# Nanobody substitutions against a gamma-glutamylcyclotransferase

The target is a gamma-glutamylcyclotransferase from unclassified Zobellviridae, possibly a single domain of it.

Target sequence: MHKLIAVYGSLREGLHNHCVLNGAEKVGNTIIKGWDMFSLGGFPYVLKGEGDVVIEVYKVDNSDTLEDLDCLEGYPTFYDRVDDLDTEFGKASMYFMHNHYTVGNPAVESGDWFDYTTNGGR

Starting nanobody, numbered sequentially: QVQLQESGGGLVQAGGSLRLSCAASGTFSSLNSMGWYRQAPGKEREFVATINSVGFTLYADSVKGRFTISRDNAKNTVYLQMNSLKPEDTAVYYCAVGRGFLTPRARYYDYWGQGTQVTVSS

Predicted complex (target, then binder):
């Protein structure tokens, strides 16, 4: 059995936490609607909203890797997780933050964290 | 490239208090959590507390209500206020910094201090 994991931040290919996916198969890149991205400086978060978020989707079939992801993300204390995110690749899990930690953080208007951090995007 | 310097350890009577400090120097771009572990003679190193860059905390059950972790992001310094100390708290206390967002797992802490001794007499 496997779980699709949607990632938008430090777990993305080329970023510093990608290795926690432990070589999981990349299914593809896509854009999801209904989420807004914000910066906490060195990493982003998303919350339900009106925007678009660029994601990568990975097929994770190892329970140790799933546990490592929850542990890395500080779930459920820091990030929460949605497990029924609709993507063109199927239902996926994605880590997000609740509204109570939103005030004063810069928006990442493009919803693309890789571009924001590596190419000076917005 | 990160160096950690603990301070504030010492000898205290049971019921007393100590405040540990740990200053981090060096390059911090991928680092987020700062935390404390301890190791008593003949025992494995155990998690005590951690705090992330935005102020979320996690405590081991054995210290909840007695210990308080805090940090000063401008000084890259983490503190552990230890109240109501017990002989069982006697250990070398280690500061750790790493990439995890809020986790008790030691493998997500990339840098470790040399430790400071805390001794609680009965």
């Amino acid at each position: 059995m496997h779980k699709l994991i949607a990632v938008y931040g430090s777990l993305r290919e080329g970023l510093h936490n990608h290795c926690v996916l432990n070589g999981a198969e990349k299914v593809g890149n896509t854009i999801i609607k209904g989420w807004d991205m914000f910066s906490l400086g060195g990493f982003p978060y998303v919350l339900k909203g009106e925007g678009d978020v660029v994601i990568e989707v990975y097929k994770v079939d190892n329970s140790d890797t799933l546990e490592d992801l929850d542990c890395l993300e500080g779930y459920p204390t820091f990030y929460d997780r949605v497990d029924d995110l609709d993507t063109e690749f199927g239902k996926a899990s994605m880590y997000f933050m609740h509204n109570h930690y939103t005030v004063g953080n810069p928006a990442v208007e493009s919803g693309d964290w890789f571009d924001y951090t590596t190419n000076g995007g917005r | 490239q990160v160096q950690l310097q603990e301070s504030g350890g010492g000898l205290v009577q049971a019921g007393g208090s100590l405040r540990l400090s740990c200053a981090a120097s060096g390059t911090f771009s991928s680092l987020n959590s700062m935390g404390w572990y301890r190791q008593a003679p003949g025992k494995e190193r155990e998690f005590v507390a951690t705090i992330n860059s935005v102020g979320f905390t996690l405590y081991a059950d054995s210290v909840k209500g007695r210990f308080t972790i805090s940090r000063d992001n401008a000084k890259n310094t983490v503190y552990l206020q230890m109240n109501s100390l017990k002989p069982e708290d006697t250990a070398v206390y280690y500061c750790a910094v790493g990439r995890g967002f809020l986790t008790p797992r030691a493998r997500y802490y990339d840098y470790w201090g040399q430790g400071t001794q805390v001794t609680v007499s009965s």

Every structure and effect on binding described here comes from computational prediction, not measurement.

## R107K

R107K, in CDR3, is predicted to be beneficial. The starting nanobody has no reliably modelled binding position, whereas this candidate docks with Lys107 in a salt bridge to the target's helical Asp68. Both side chains are positive, so charge alone cannot explain the gain. The candidate becomes the parent sequence.

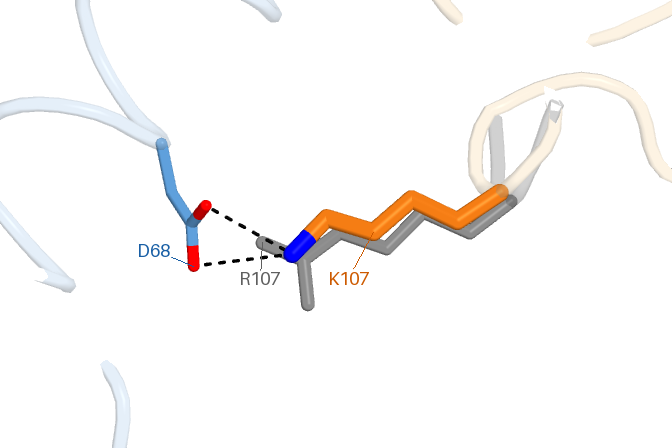
R107K beside target Asp68, with the old side chain gray, the new one orange and target residues blue. Only one of the repeated predictions is pictured each time, with dashes for its possible hydrogen bonds; the discussion ignores those that don't recur across predictions.

## S30N + Y108F

This pair is computed to be strongly favorable and is carried forward. In CDR1, Ser30 has no consistent partner, while Asn30 rests against target His16 and hydrogen-bonds to it. In CDR3, Phe108 gives up tyrosine's hydrogen bond to the target's Asp68 backbone but extends its packing from Cys71 and Leu72 to Val20 and Asp68, a largely nonpolar patch. Binder Thr103 also gains a hydrogen bond to the Cys71 backbone. Neither substitution can be credited alone.

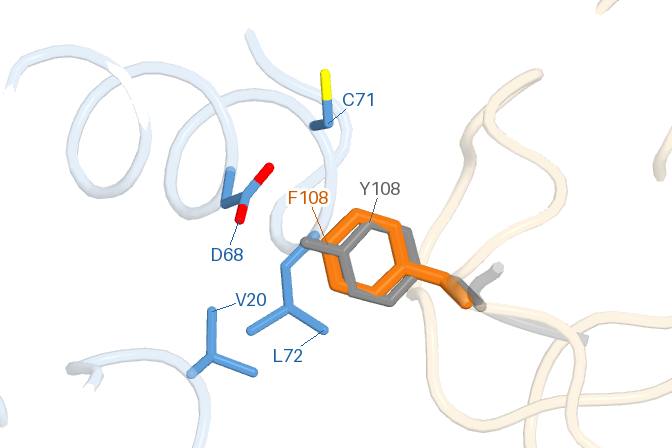
Y108F with target Val20, Asp68, Cys71 and Leu72.

## S53R + F101L

Together, S53R and F101L are predicted to be deleterious. Arg53 in CDR2 lies against target Phe43, which serine only grazes. Leu101 in CDR3 retains the backbone hydrogen bond to target Leu72 and the packing on Phe43, Glu73, Phe78 and Tyr79, but stops packing on Leu72. Leucine may fill this aromatic pocket less well, though Arg53 could also be responsible.

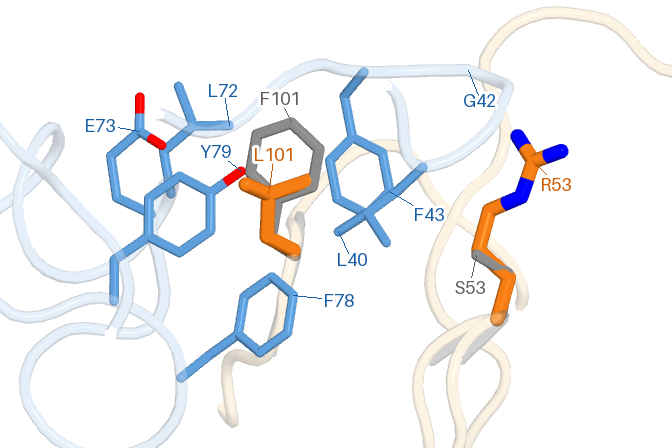
S53R + F101L with target Phe43, Leu72, Glu73, Phe78 and Tyr79.

## T103I

T103I in CDR3 is predicted to be severely damaging. Isoleucine packs on target Cys71 and Leu72 but cannot make threonine's hydrogen bond to the Cys71 backbone, and binder Phe101 loses its packing on Leu72. The larger side chain may crowd its neighbor out of place.

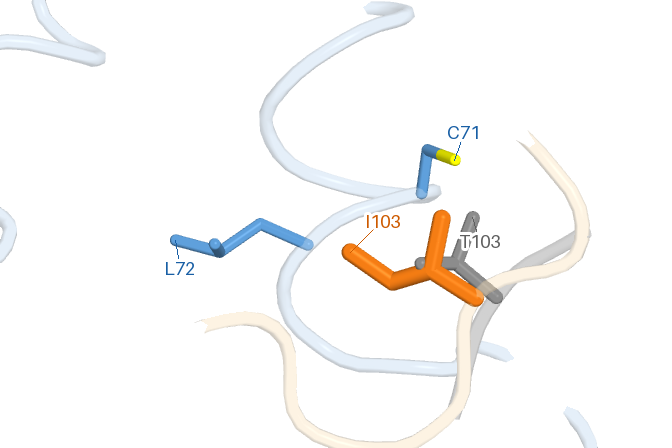
T103I with target Cys71 and Leu72.

## F108H

F108H is computed to be highly unfavorable, leaving no dependable binding position. The parent's Phe108 covers target Val20, Asp68, Cys71 and Leu72. Histidine's smaller, more polar ring is probably a poor match for that surface.

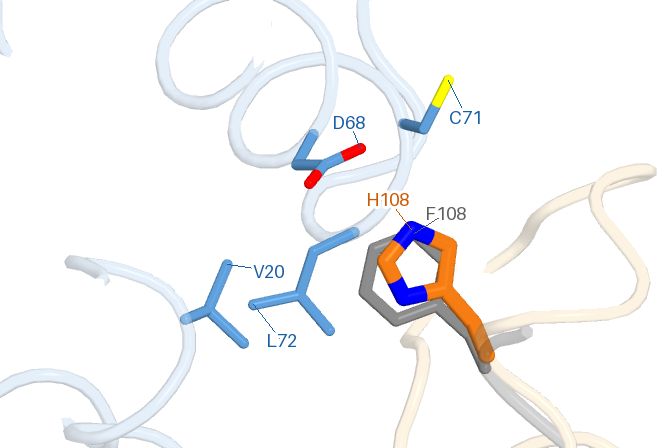
F108H with target Val20, Asp68, Cys71 and Leu72.

## N30H + F108N

This candidate is predicted to be strongly deleterious. His30 reproduces asparagine's hydrogen bond and packing with target His16. Asn108, however, only brushes target Cys71, and the binder's Thr103 hydrogen bond disappears. The lost phenylalanine is the likelier cause, consistent with F108H.

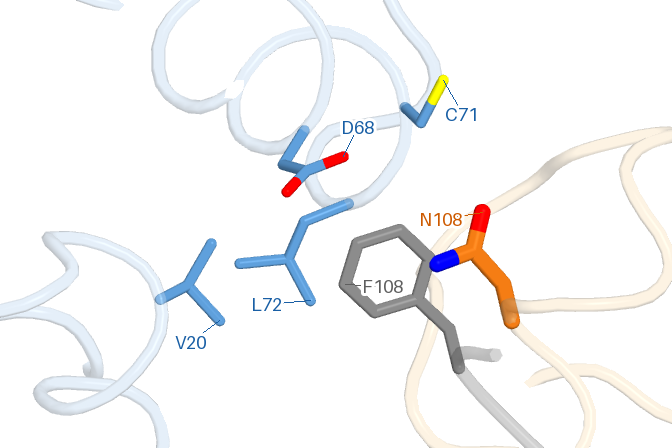
F108N with target Val20, Asp68, Cys71 and Leu72.

## R99E

Reversing this CDR3 charge is computed to be unfavorable. Arg99 sits at the fringe of target Asn17 and Leu72, whereas Glu99 packs on His16. Binder Asn30 loses its hold on that histidine, and Thr103 its hydrogen bond. Glutamate may displace a more useful contact, and its charge may suit this acidic target poorly.

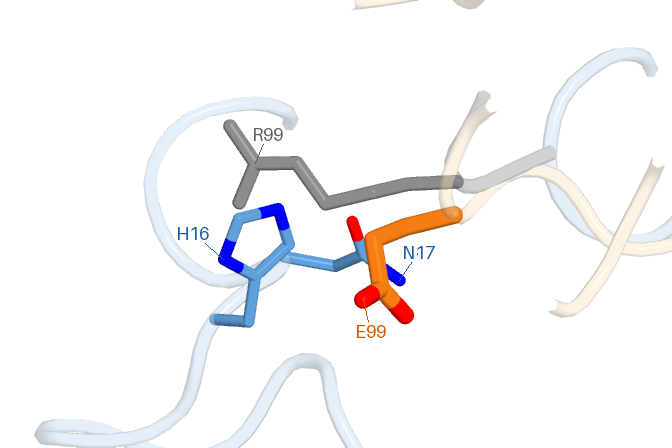
R99E with target His16 and Asn17.

## R99P + F108A

The combination is predicted to be very damaging. Pro99 packs on target Leu72, but Ala108 hardly reaches Cys71. Binder Leu102 gains a backbone hydrogen bond to target Thr77, and Lys107 picks up Glu67 and Cys71. Meanwhile, binder Asn30 loses its hydrogen bond to His16, and Asn52 and Val54 leave target Phe78. The nanobody seems to shift, and either substitution could drive that.

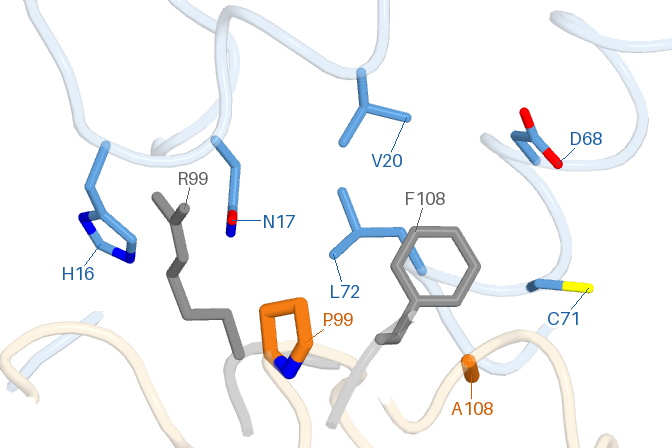
R99P + F108A with target His16, Asn17, Val20, Asp68, Cys71 and Leu72.

## V54N + R105S

V54N with R105S is computed to be strongly unfavorable. In CDR2, Val54 spans the target's loop residues Leu40 and Phe78; asparagine stays on Leu40 and hydrogen-bonds to its backbone but leaves Phe78. In CDR3, Ser105 forfeits arginine's salt bridges to target Glu67 and Asp68 and most of its contact with Cys71. Either loss might outweigh the new bond.

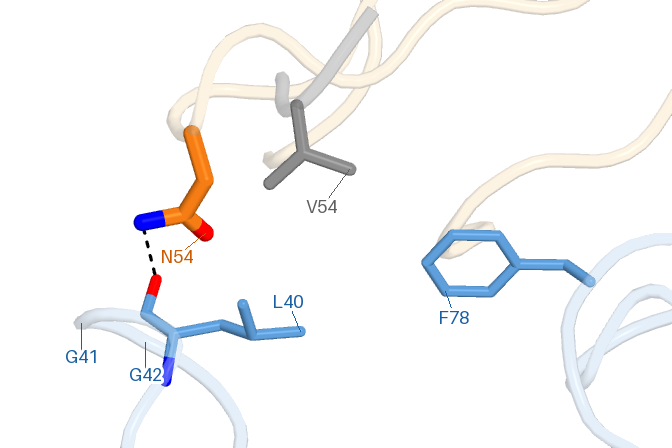
V54N with target Leu40, Gly41, Gly42 and Phe78.

## R99Q + G100Y

These adjacent substitutions are predicted to be highly deleterious, and the candidate has no convincing docked position. The parent's Arg99 and Gly100 meet the target only lightly, around Leu72. Tyrosine may not fit there, or CDR3 may need glycine's flexibility, but the pair does not isolate the cause.

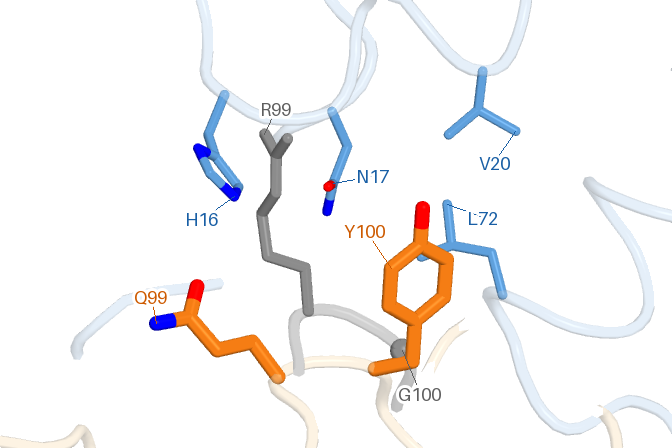
R99Q + G100Y with target His16, Asn17, Val20 and Leu72.

## N32M

N32M in CDR1 is predicted to be damaging. Methionine packs on target Phe43 just as asparagine does, while binder Asn30 and Thr103 lose their hydrogen bonds to His16 and Cys71. The long, flexible side chain may disturb how the loop sits.

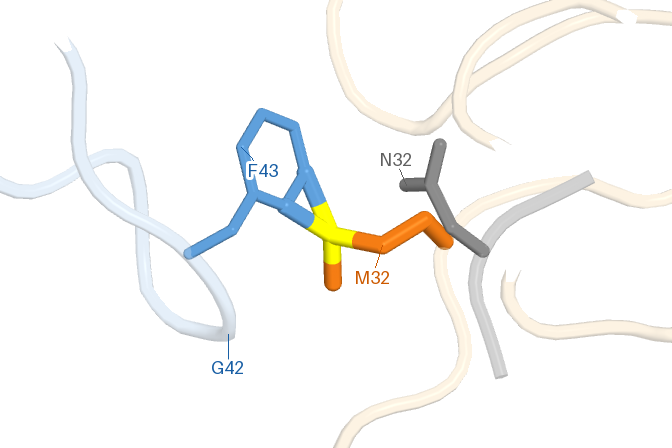
N32M with target Gly42 and Phe43.

## N30T + L102F

This pair is computed to be very unfavorable. Thr30 still touches target His16 but makes no hydrogen bond. Phe102 in CDR3 keeps leucine's partners, target Thr77 and Phe78, while binder Asn52 comes away from Phe78. The missing bond and crowding by the larger ring are both plausible causes.

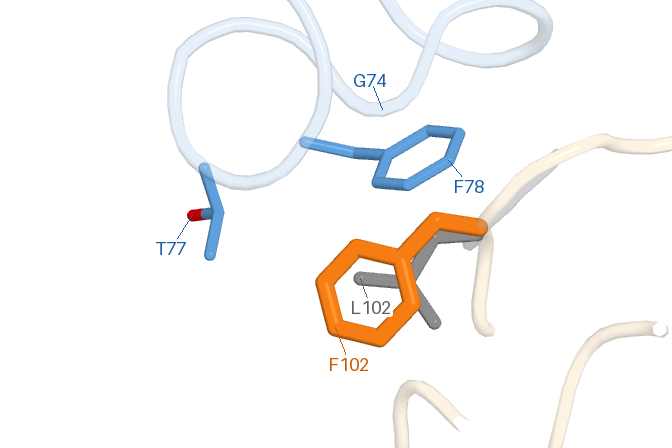
L102F with target Gly74, Thr77 and Phe78.

## R99T

R99T is predicted to be neutral, so the parent sequence stands. Threonine trades arginine's marginal contacts for packing on target His16 and a hydrogen bond to Asn17, while the binder's Thr103 hydrogen bond is lost. Position 99 apparently does not need a positive charge.

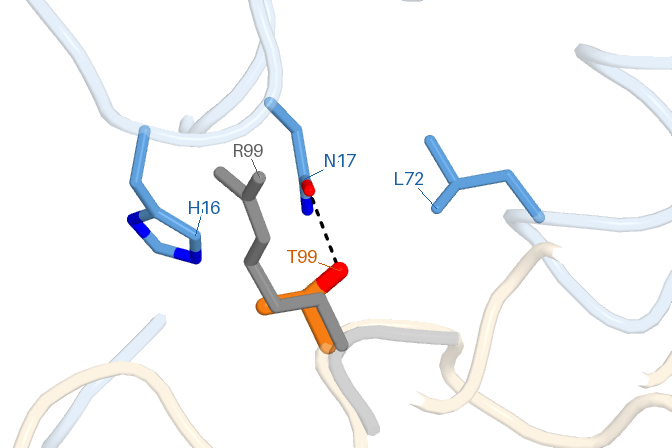
R99T with target His16, Asn17 and Leu72.

## N52I + R105Y

N52I with R105Y is computed to be unfavorable. Ile52 in CDR2 keeps asparagine's packing on target Phe78. Tyr105 stays on Cys71 but cannot form salt bridges with Glu67 and Asp68. Binder Asn30 and Arg99 gain backbone hydrogen bonds to target His16 and Asn17, respectively, without offsetting the cost, which could come from either substitution.

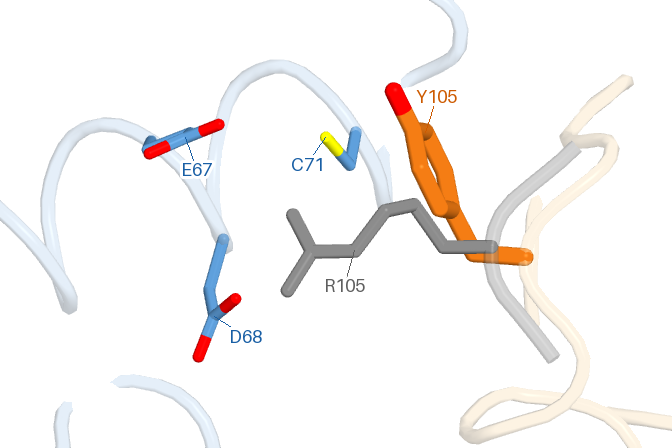
R105Y with target Glu67, Asp68 and Cys71.

## V54A

Shortening Val54 to alanine is predicted to be deleterious. Ala54 still meets target Phe78 but no longer reaches Leu40, although binder Arg99 gains packing on Asn17. Together with the Asn54 candidate, this suggests that the position works best when it covers both Leu40 and Phe78.

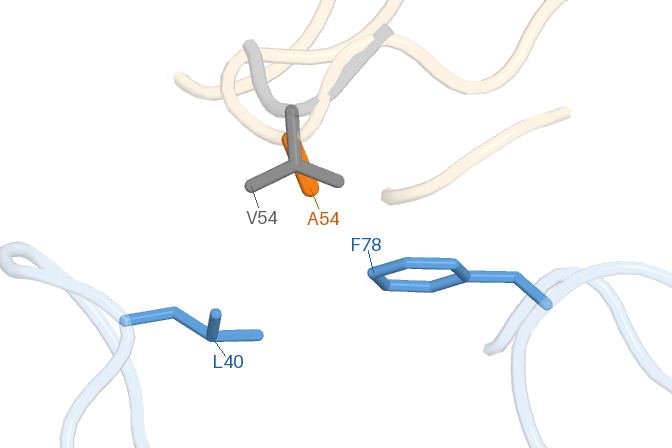
V54A with target Leu40 and Phe78.

## R99Q + R105W

This candidate is predicted to be severely damaging. Gln99 hydrogen-bonds to target His16, and Trp105 packs on Cys71 without the salt bridges to Glu67 and Asp68. The binder's Thr103 hydrogen bond goes too. A bulky ring may sit badly beside those acids, though glutamine's share is unknown.

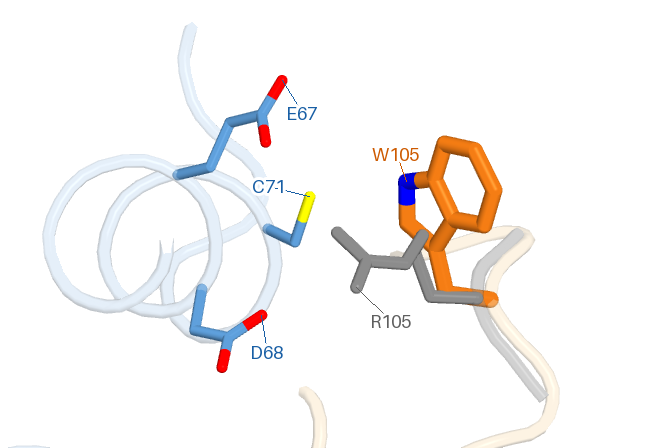
R105W with target Glu67, Asp68 and Cys71.

## R105T

R105T is predicted to be tolerated, with no gain over the parent sequence, which stays. Threonine only skims target Cys71, and both the salt bridges to Glu67 and Asp68 and the binder's Thr103 hydrogen bond vanish. Those bridges therefore seem dispensable, so their loss alone is unlikely to explain the earlier candidates changed at position 105.

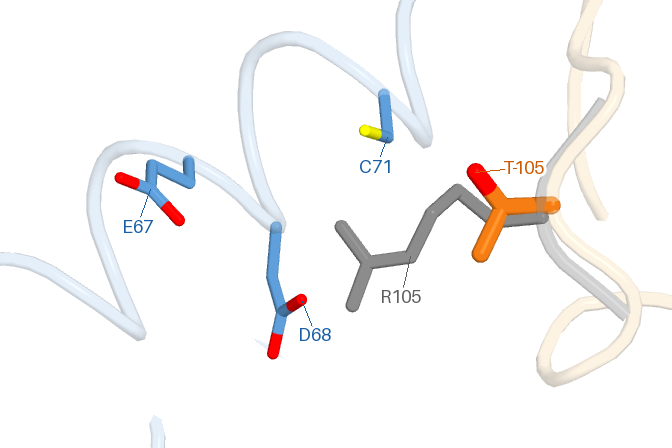
R105T with target Glu67, Asp68 and Cys71.

## N32P

N32P is predicted to be advantageous and is carried forward. Proline keeps the packing on target Phe43. Binder Asn30 now hydrogen-bonds to His16 through its backbone instead of its side chain, Arg99 packs on Asn17, and Thr103 loses its hydrogen bond. Unlike methionine, proline restricts the backbone and may hold CDR1 in a suitable shape.

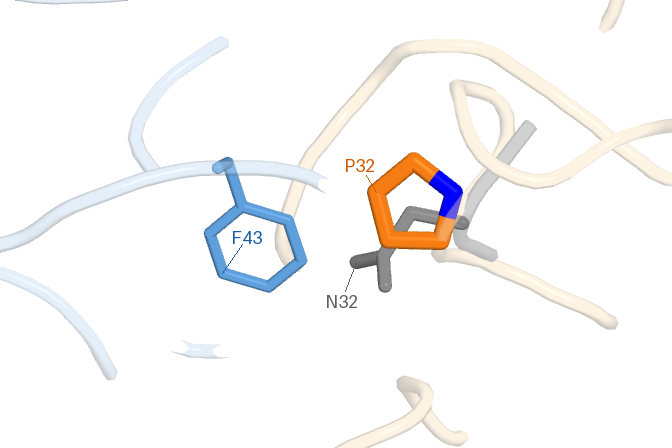
N32P with target Phe43.

## The resulting design

The best design carries S30N + N32P + R107K + Y108F. It is predicted to bind far better than the starting nanobody, with a confidently modelled interface.

Final sequence: QVQLQESGGGLVQAGGSLRLSCAASGTFSNLPSMGWYRQAPGKEREFVATINSVGFTLYADSVKGRFTISRDNAKNTVYLQMNSLKPEDTAVYYCAVGRGFLTPRAKFYDYWGQGTQVTVSS

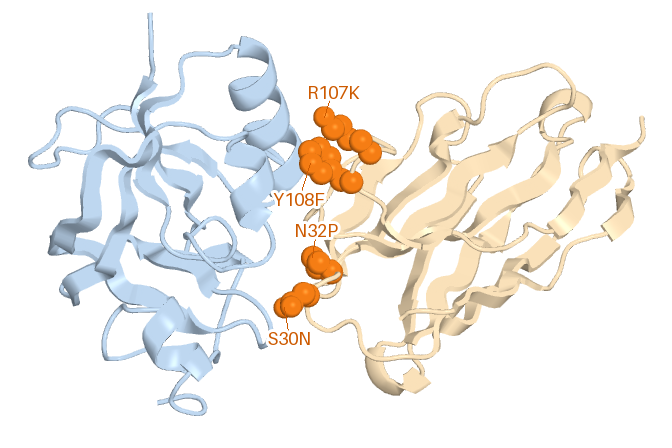
The final complex, with the target pale blue, the binder pale orange and side chains that differ from the start as orange spheres.

## What this target wants from a binder

The predictions favor a hydrophobic core supplied by CDR3. Binder Phe108 covers the target's helical patch of Val20, Asp68, Cys71 and Leu72, and every candidate with a smaller or more polar residue there fares much worse. Binder Phe101 sits among target Phe43, Leu72, Glu73, Phe78 and Tyr79, with a backbone hydrogen bond to Leu72, although its only replacement comes in a pair.

Around that core, the models favor a valine-sized nonpolar side chain at binder position 54, spanning target Leu40 and Phe78. Binder Asn52, Phe56 and Leu102 also pack on Phe78, and Leu58 and Leu102 meet Thr77. CDR1 does best with proline at 32 against target Phe43 and a residue at 30 that hydrogen-bonds to His16.

Lysine is preferred to arginine at binder position 107, opposite target Asp68. The charges of binder Arg99 and Arg105 appear optional, since threonine is tolerated at either, and the best design does without the Thr103 hydrogen bond.

The predictions argue against isoleucine at binder position 103, glutamate at 99, methionine at 32, alanine at 54 and histidine at 108. Aromatic residues at 100, 102 and 105 are suspect, but appear only alongside other substitutions. New peripheral hydrogen bonds do not rescue the candidates that lose hydrophobic packing.